Researcher: The target is a DUF6879 domain-containing protein, with this sequence: MRERPHLNHSTGERLELDVYRADFQQYFWNIGDLGFWKLERQQHFQEPGVESWEAFHRGDWEESLRLLAGPGGHYQEHLKKVADHGFALHRVRVVEEPIVPYLQWELNLLKLKAECGERTRVIGPERVRGLEDEGPLPEIIVLADFVLYEIVYDADGILAGGVRHKEPATVSAWREFIKNLHAEGEEMVEFFRRRVADLSPPDVSGPSAAHR

The starting binder is a 126-residue nanobody: EVQLLESGGGLVQPGGSLRLSCAASGFPFSFFDMSWVRQAPGKGPEWVSGITPGKSLTYYADSVQGRFTISRDNSKNTLYLQMNSLRAEDTAVYYCARDDFGPNGHFNQDFSPDSRGQGTLVTVSS

Co-folded model of the target and the binder:
Amino acid sequence: MRERPHLNHSTGERLELDVYRADFQQYFWNIGDLGFWKLERQQHFQEPGVESWEAFHRGDWEESLRLLAGPGGHYQEHLKKVADHGFALHRVRVVEEPIVPYLQWELNLLKLKAECGERTRVIGPERVRGLEDEGPLPEIIVLADFVLYEIVYDADGILAGGVRHKEPATVSAWREFIKNLHAEGEEMVEFFRRRVADLSPPDVSGPSAAHR
Amino acid sequence: EVQLLESGGGLVQPGGSLRLSCAASGFPFSFFDMSWVRQAPGKGPEWVSGITPGKSLTYYADSVQGRFTISRDNSKNTLYLQMNSLRAEDTAVYYCARDDFGPNGHFNQDFSPDSRGQGTLVTVSS
């Protein structure tokens, strides 16, 4: 694994949530061959407004799973649109064990998305340990060669916006870094079968925020 | 402030037609893929149709394929659904929805209240 790219926060542009959403959409449907590349490092987030997550969060695991697998084929339709526009979604998910409750919920979601065509691969924290001497890896989305976003979450782990970087060298370096991590990862569906499928329902009675 | 306002619903006989409109404001409409979603009494939401930015590609649920046509006019910030050959099972409240993929690396949820309008009722009755 090669050297972690620099990410200079002082030269990025902080976007509020609504501005971030619109800015992201401006590029998304034009991505093309260079692809969409996401690095996801944190083990816990909150997803208010997501019905399956809300069921999980209140302790209704069976309802949460039912809502993920619900009718309509929304993931299939979304991934079909992406393929029709000539690009693919790639995700590197860093998974620590033991798997925390939020991550167990998310891995069920990511398995369904992978079955519909999202290219998600899992890596363990040992693969990134030497890259985190100066702090955890950031939450990153790279859109082709257009833009990089460092995703901003508030203290409760709720999406709050993004920091936009447009410098071509920064965008290219992070895309290649995520692509190299992705190449080393385990396929999402295989990881799920091996480490997730047999887990007991998650215990949501403990603290909601990741302490670590 | 995002606003979506559906209109054009009403009472129609089986085999009839309706055209739904959705006026959008408060966001750059032309950047977003847009959808129609319906909810019949006592049922969960059902995705009906979608259209990507620039009107280049349209998508339909199997239950409406060949009968419904989605379109958009980006100069008027308006989404449309032409519904032909209506059936009793098409009876529902129809919502216009903005699709907001990927701002946190997850798909937004189809039916978030923040991303849809109040709805317009379509009743197909013999």
């Amino acid at each position: 694994m090669r050297e972690r790219p620099h990410l200079n926060h002082s030269t990025g542009e902080r976007l509020e949530l609504d501005v971030y959403r619109a800015d992201f959409q401006q590029y998304f449907w034009n991505i093309g061959d260079l692809g969409f590349w996401k690095l996801e490092r944190q083990q816990h987030f909150q997803e208010p407004g997501v019905e399956s997550w809300e069921a999980f969060h209140r302790g209704d695991w069976e309802e949460s799973l039912r809502l993920l697998a619900g009718p309509g084929g929304h993931y299939q339709e979304h991934l079909k649109k992406v393929a029709d526009h000539g690009f693919a979604l790639h995700r590197v998910r860093v998974v620590e064990e033991p798997i925390v409750p939020y991550l167990q919920w998310e891995l069920n979601l990511l398995k369904l998305k992978a079955e519909c065509g999202e290219r998600t691969r899992v890596i363990g924290p040992e693969r990134v340990r030497g890259l985190e001497d100066e702090g955890p890896l950031p939450e990153i989305i790279v859109l082709a060669d257009f833009v990089l976003y460092e995703i901003v979450y508030d203290a409760d782990g709720i999406l709050a916006g993004g920091v936009r970087h447009k410098e071509p060298a920064t965008v290219s370096a992070w895309r290649e870094f995520i692509k190299n991590l992705h190449a080393e990862g385990e396929e999402m569906v295989e990881f799920f079968r091996r480490r997730v499928a047999d887990l007991s329902p998650p215990d949501v009675s403990g603290p909601s925020a990741a302490h670590r | 402030e995002v606003q979506l306002l559906e209109s054009g619903g009403g009472l129609v006989q089986p085999g009839g037609s309706l055209r739904l409109s959705c006026a959008a404001s408060g966001f750059p409409f032309s950047f977003f893929d847009m959808s129609w979603v319906r909810q019949a009494p006592g049922k969960g939401p059902e995705w009906v149709s979608g259209i990507t930015p620039g009107k280049s590609l349209t998508y339909y649920a199997d239950s409406v394929q060949g009968r419904f046509t989605i379109s958009r006019d980006n100069s008027k910030n308006t989404l449309y659904l032409q519904m032909n050959s209506l059936r009793a099972e098409d009876t529902a409240v129809y919502y216009c929805a903005r699709d907001d993929f990927g701002p946190n690396g997850h798909f937004n949820q189809d039916f978030s209240p923040d991303s849809r309008g109040q709805g317009t009722l379509v009743t197909v009755s013999s």

How does it sit on the target?

Modeller: The complexes are computed models, so every structure and binding outcome here is a prediction, not a measurement. Numbering runs sequentially along each chain, not by an antibody scheme.

The binder's CDR1 lies against the target helix bearing Ala22, Gln25, Gln26 and Trp29. CDR2 also touches Trp29 and covers another helical stretch at Lys80, Lys81, Asp84 and His85. Binder Asp33 and Asp99 form salt bridges with target Lys81, while the long CDR3 spreads from target Tyr20 and Arg21 to Glu47, Val50, Tyr75 and His78. This design is the initial incumbent, the one a variant has to beat.

Researcher: What does Y59D in CDR2 do?

Modeller: It is predicted to diminish binding sharply. Binder Tyr59 lies against target Lys80 and Lys81 and hydrogen-bonds to Asp84. The variant has no reliable placement, so the reason is an inference: aspartate might suit the lysines, but it gives up the ring's packing surface and brings negative charge toward Asp84.

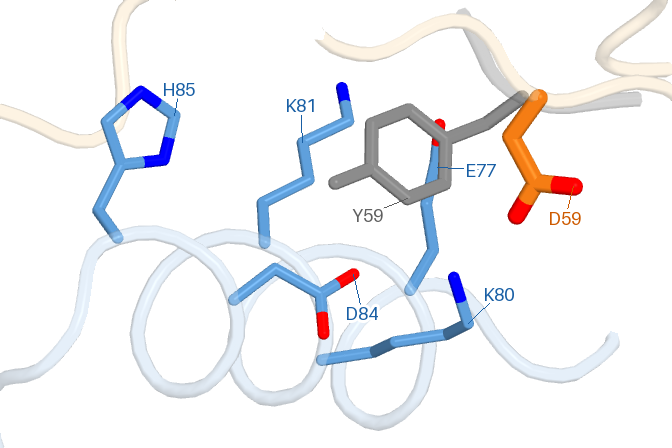
Y59D beside target Lys80, Lys81 and Asp84, with the old side chain gray, the new one orange and target residues blue. Dashes in these pictures mark polar contacts in a single prediction; the description keeps to bonds found in a majority of the models.

Researcher: And P28R together with D100G?

Modeller: That variant scores far below the incumbent, and its position on the target is uncertain. It removes CDR1 Pro28, which rests on target Ala22, and CDR3 Asp100, which pairs with target Arg21. Losing the salt bridge or loosening either loop could be responsible.

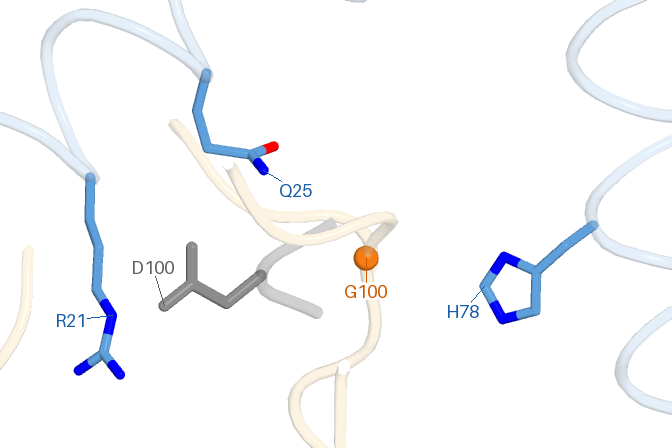
D100G with target Arg21, Gln25 and His78.

Researcher: How about F101Y in CDR3?

Modeller: It is predicted to be neutral, so the incumbent stays. Either ring sits against target His78, although the tyrosine variant lacks the backbone hydrogen bond to target Gln25. The added hydroxyl finds no steady partner here.

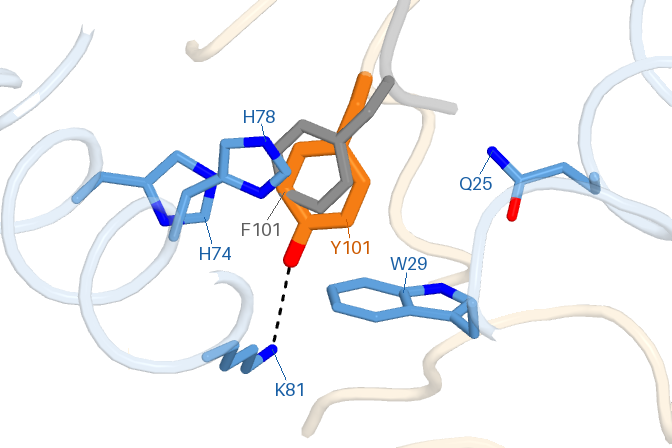
F101Y among target Gln25, Trp29 and His78.

Researcher: What happens with Q109T, further along CDR3?

Modeller: It is expected to hurt badly. Binder Gln109 leans on Val50 in a target loop, and with threonine the complex cannot be modelled with confidence. A shorter, branched side chain may fall short or bend CDR3, but that modest contact hardly explains so large a drop.

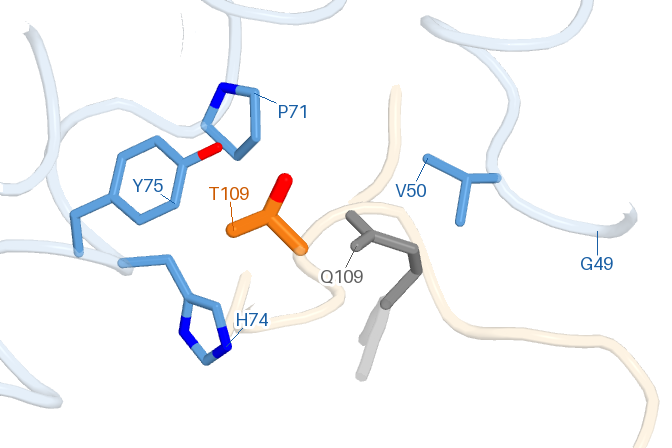
Q109T near target Gly49, Val50 and Tyr75.

Researcher: What about combining S56D, Y59A and F101L?

Modeller: The combination underperforms severely in silico, with no dependable binding geometry. Binder Ser56 has no lasting target contact to lose, but alanine strips away the Tyr59 ring and hydroxyl, and leucine replaces the aromatic against target His78. The Y59D result makes position 59 a suspect, though the substitutions cannot be separated.

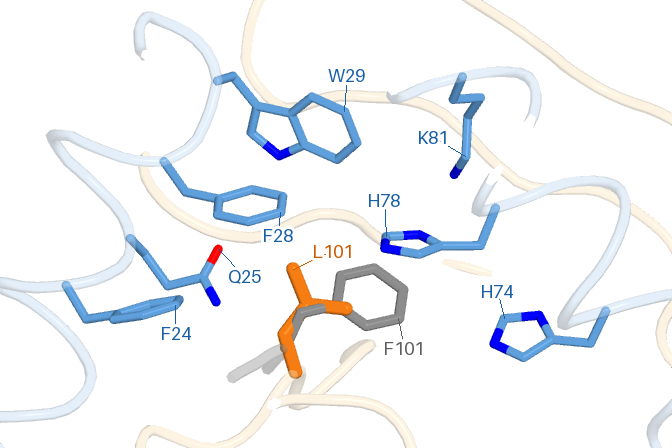
F101L surrounded by target Phe24, Gln25, Phe28 and His78.

Researcher: And R98K, at the base of CDR3?

Modeller: It is predicted to be strongly deleterious. Binder Arg98 sits near the similarly charged target Arg21, and lysine keeps that charge, yet the variant finds no convincing fit. The target contacts do not explain this.

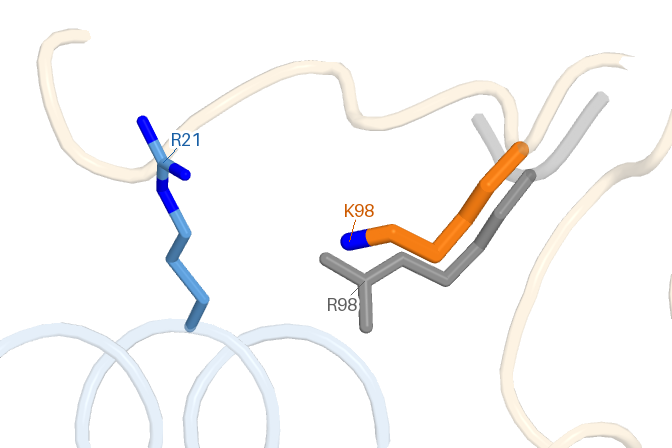
R98K next to target Arg21.

Researcher: How does H106E in CDR3 fare?

Modeller: It scores below the incumbent. Binder His106 hydrogen-bonds to target Glu47 and Glu106. With glutamate the nanobody sits differently, and the new side chain forms salt bridges with target Lys38 and Arg91 while lying near Glu40 and Glu118. An acid probably suits the histidine's acidic partners poorly, and its new surroundings bring repulsion too.

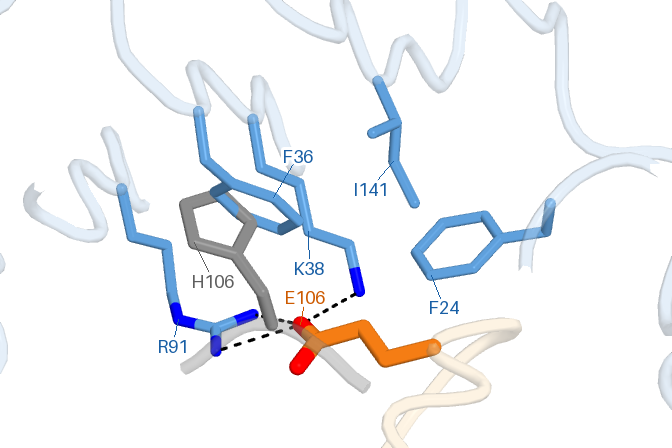
H106E with target Phe36, Lys38 and Arg91, the old binder laid onto the new pose.

Researcher: What does G54V in CDR2 do?

Modeller: It is predicted to boost binding, and the variant becomes the incumbent. Binder Gly54 makes no consistent target contact, whereas valine nestles against target Trp29 and His85 and its backbone hydrogen-bonds to His85. A small hydrophobic side chain plausibly fills space that glycine leaves empty.

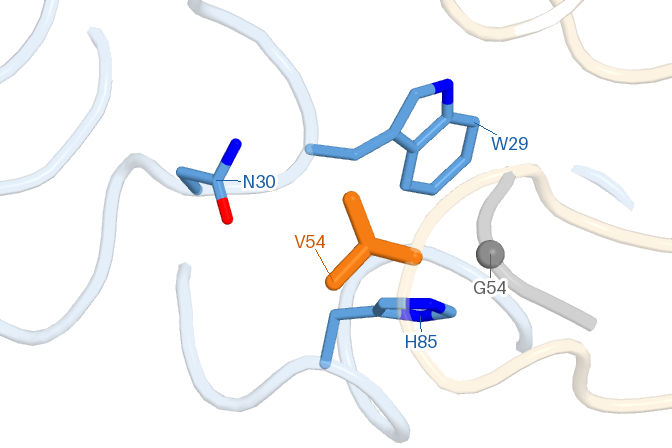
G54V with target Trp29, Asn30 and His85, the old binder laid onto the new pose.

Researcher: With Val54 in place, what about F101Y, N108R and D110R in CDR3?

Modeller: This variant outperforms the incumbent in silico, and all three substitutions carry forward. In the Val54 background, binder Phe101 lies among target Phe24, Phe28, Phe36 and Leu89. Tyrosine contacts Phe28, His78 and Leu89 and adds a hydrogen bond to target Glu118.

Binder Asp110 only grazes target His74, while arginine lies against it, hydrogen-bonds to it and forms a salt bridge with Glu77, despite nearby Lys81. Binder position 108 trades a faint touch on target Val50 for a positive charge near Arg21. The contacts of Tyr101 and Arg110 look helpful, but the gain belongs to the set.

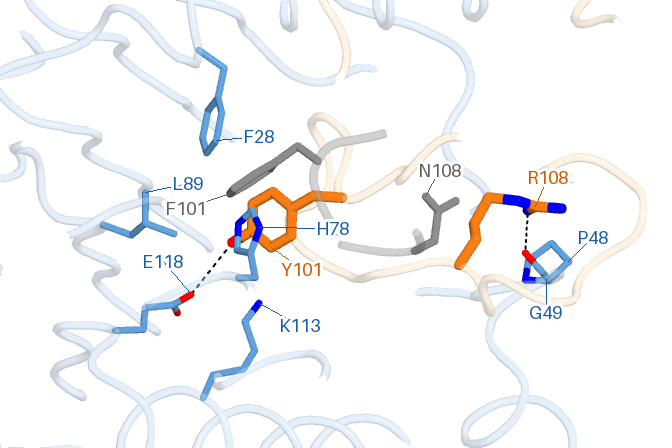
F101Y and N108R with target Phe28, Gly49, His78, Leu89 and Glu118.

Researcher: And N104D in the same loop?

Modeller: It scores about level with the incumbent and is not kept. Binder Asn104 hydrogen-bonds to target Glu47 and, through its backbone, to Lys38. Aspartate loses those bonds and puts its charge near Glu47, but still touches target Leu159. New contacts elsewhere, including binder His106 against target Val50, may compensate.

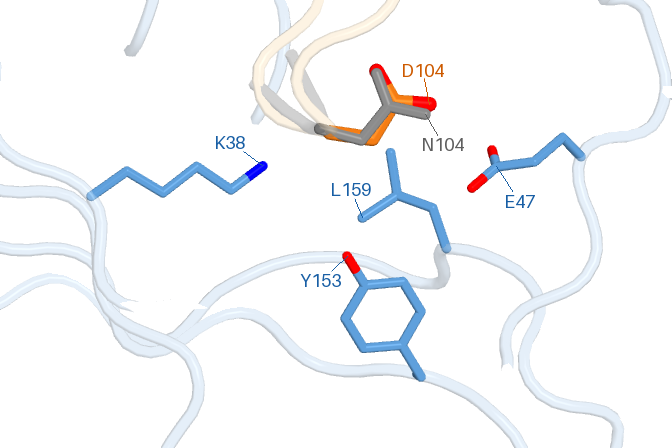
N104D near target Lys38, Glu47 and Leu159.

Researcher: What comes of P53R with R110S?

Modeller: The pair is expected to hurt greatly, and no trustworthy arrangement emerges. CDR2 Pro53 rests on target Trp29, where a long, charged arginine may fit poorly. Serine at binder position 110 cannot keep the salt bridge to target Glu77. Either change could account for the fall.

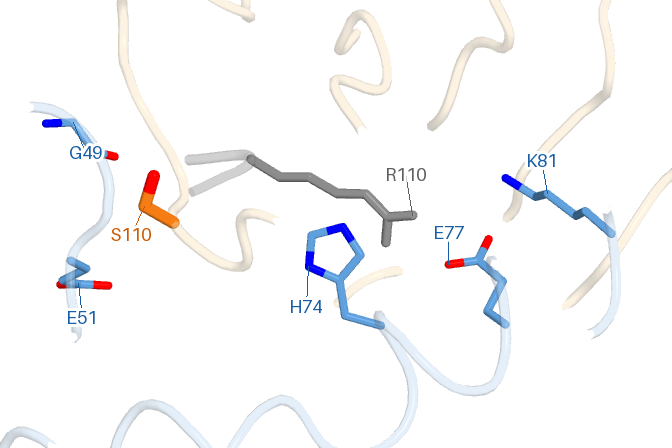
R110S with target His74, Glu77 and Lys81, the variant laid onto the earlier design's pose.

Researcher: How about K55T, N104L and H106Q?

Modeller: Together they are predicted to diminish binding. In CDR2, position 55 swaps packing against target His85 for a hydrogen bond, while binder Thr52 loses its bond to that histidine and Val54 loses contact with it. In CDR3, Leu104 leaves target Lys38, Glu47 and Leu159 for Tyr20, Arg21 and Phe24, and Gln106 leaves target Glu106 and Leu109 for Tyr153. The new packing apparently does not repay the lost polar contacts.

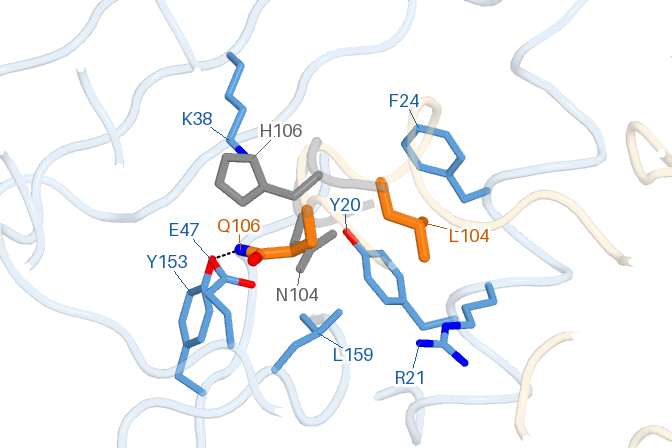
H106Q and N104L with target Tyr20, Arg21, Phe24, Glu47 and Tyr153.

Researcher: What do F31S and R98Y do?

Modeller: Their combined effect is predicted to be neutral, and the incumbent stands. In CDR1, serine keeps the contact with target Gln25 but not Gln26. Binder Arg98 only brushes target Arg21 in this background, and tyrosine has no stable target partner. Binder Asp99 loses its salt bridge to target Lys81 while Asp33 gains packing there, so gains and losses may cancel.

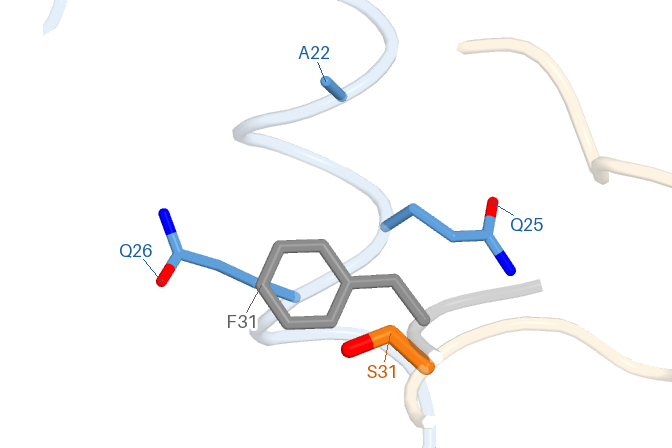
F31S beside target Ala22, Gln25 and Gln26.

Researcher: And F32T with S56N?

Modeller: These are predicted to be beneficial, giving a new incumbent. CDR1 Phe32 presses on target Gln25, which threonine scarcely reaches, and CDR2 position 56 has no steady contact either way. The surroundings adjust: binder Asp33 gains packing against target Lys81, Val54 exchanges target His85 for Asn30, and Lys55 hydrogen-bonds to the His85 backbone. Binder Asn104 loses its bond to target Lys38. The benefit may be indirect, through how the loops settle.

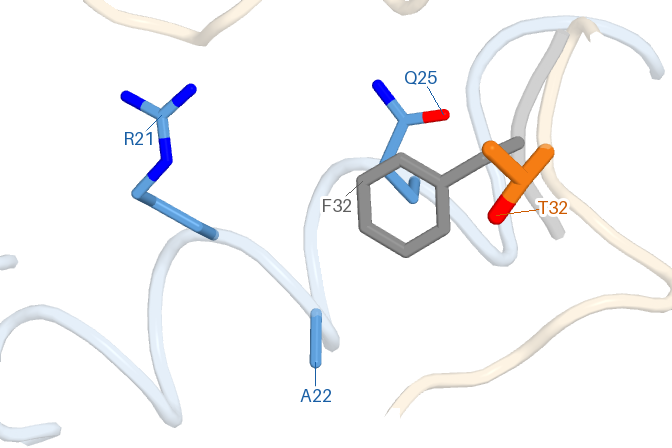
F32T near target Arg21, Ala22 and Gln25.

Researcher: What about P53I with Y59D in that background?

Modeller: The variant underperforms by a wide margin in silico and is set aside. Binder Ile53 contacts target Gln25, whereas proline lies on Trp29. Binder Asp59 forms a salt bridge with target Lys80, but faces Asp84 with a like charge in place of a hydrogen bond. Binder Asp33 and Thr52 also lose their hold on target Lys81. The result fits a need for Tyr59, although P53I may contribute.

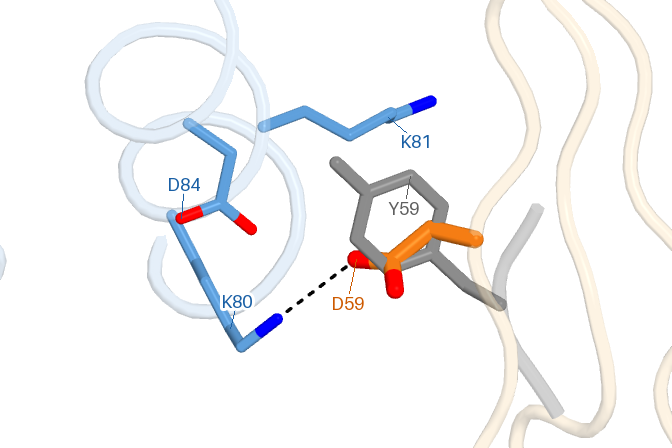
Y59D against target Lys80, Lys81 and Asp84.

Researcher: Which design comes out best overall?

Modeller: The one carrying F32T, G54V, S56N, F101Y, N108R and D110R. It scores far above the starting design, and its interface is predicted with confidence. Its sequence is: EVQLLESGGGLVQPGGSLRLSCAASGFPFSFTDMSWVRQAPGKGPEWVSGITPVKNLTYYADSVQGRFTISRDNSKNTLYLQMNSLRAEDTAVYYCARDDYGPNGHFRQRFSPDSRGQGTLVTVSS

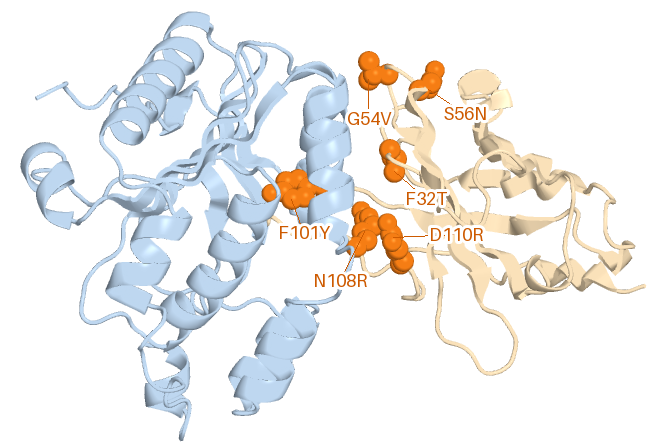
The whole final complex, with the target pale blue, the binder pale orange and side chains that differ from the start as orange spheres.

Researcher: So what does this target want from a binder?

Modeller: The predictions favor close coverage of target Trp29 and the helix running from His74 to His85. In CDR2, that means tyrosine at 59 across target Lys80, Lys81 and Asp84, and a small hydrophobic residue at 54 beside Trp29. Valine there is the only gain traced to a single substitution. Binder Pro53 also seems worth keeping, though it is only replaced alongside other changes, and the acids at 33 and 99 pair with target Lys81.

In CDR3, the models favor an aromatic at 101 among target Phe24, Phe28, His78 and Leu89, and glutamine over threonine at 109. Arginine at 110, reaching target His74 and Glu77, is favored as part of a combination. Binder position 104 tolerates aspartate, and serine at 31 is tolerated together with tyrosine at 98.

The predictions argue against acids at binder positions 59 and 106, where the target presents acids of its own, against lysine at 98, and against trading aromatic packing for a salt bridge on the strength of charge alone.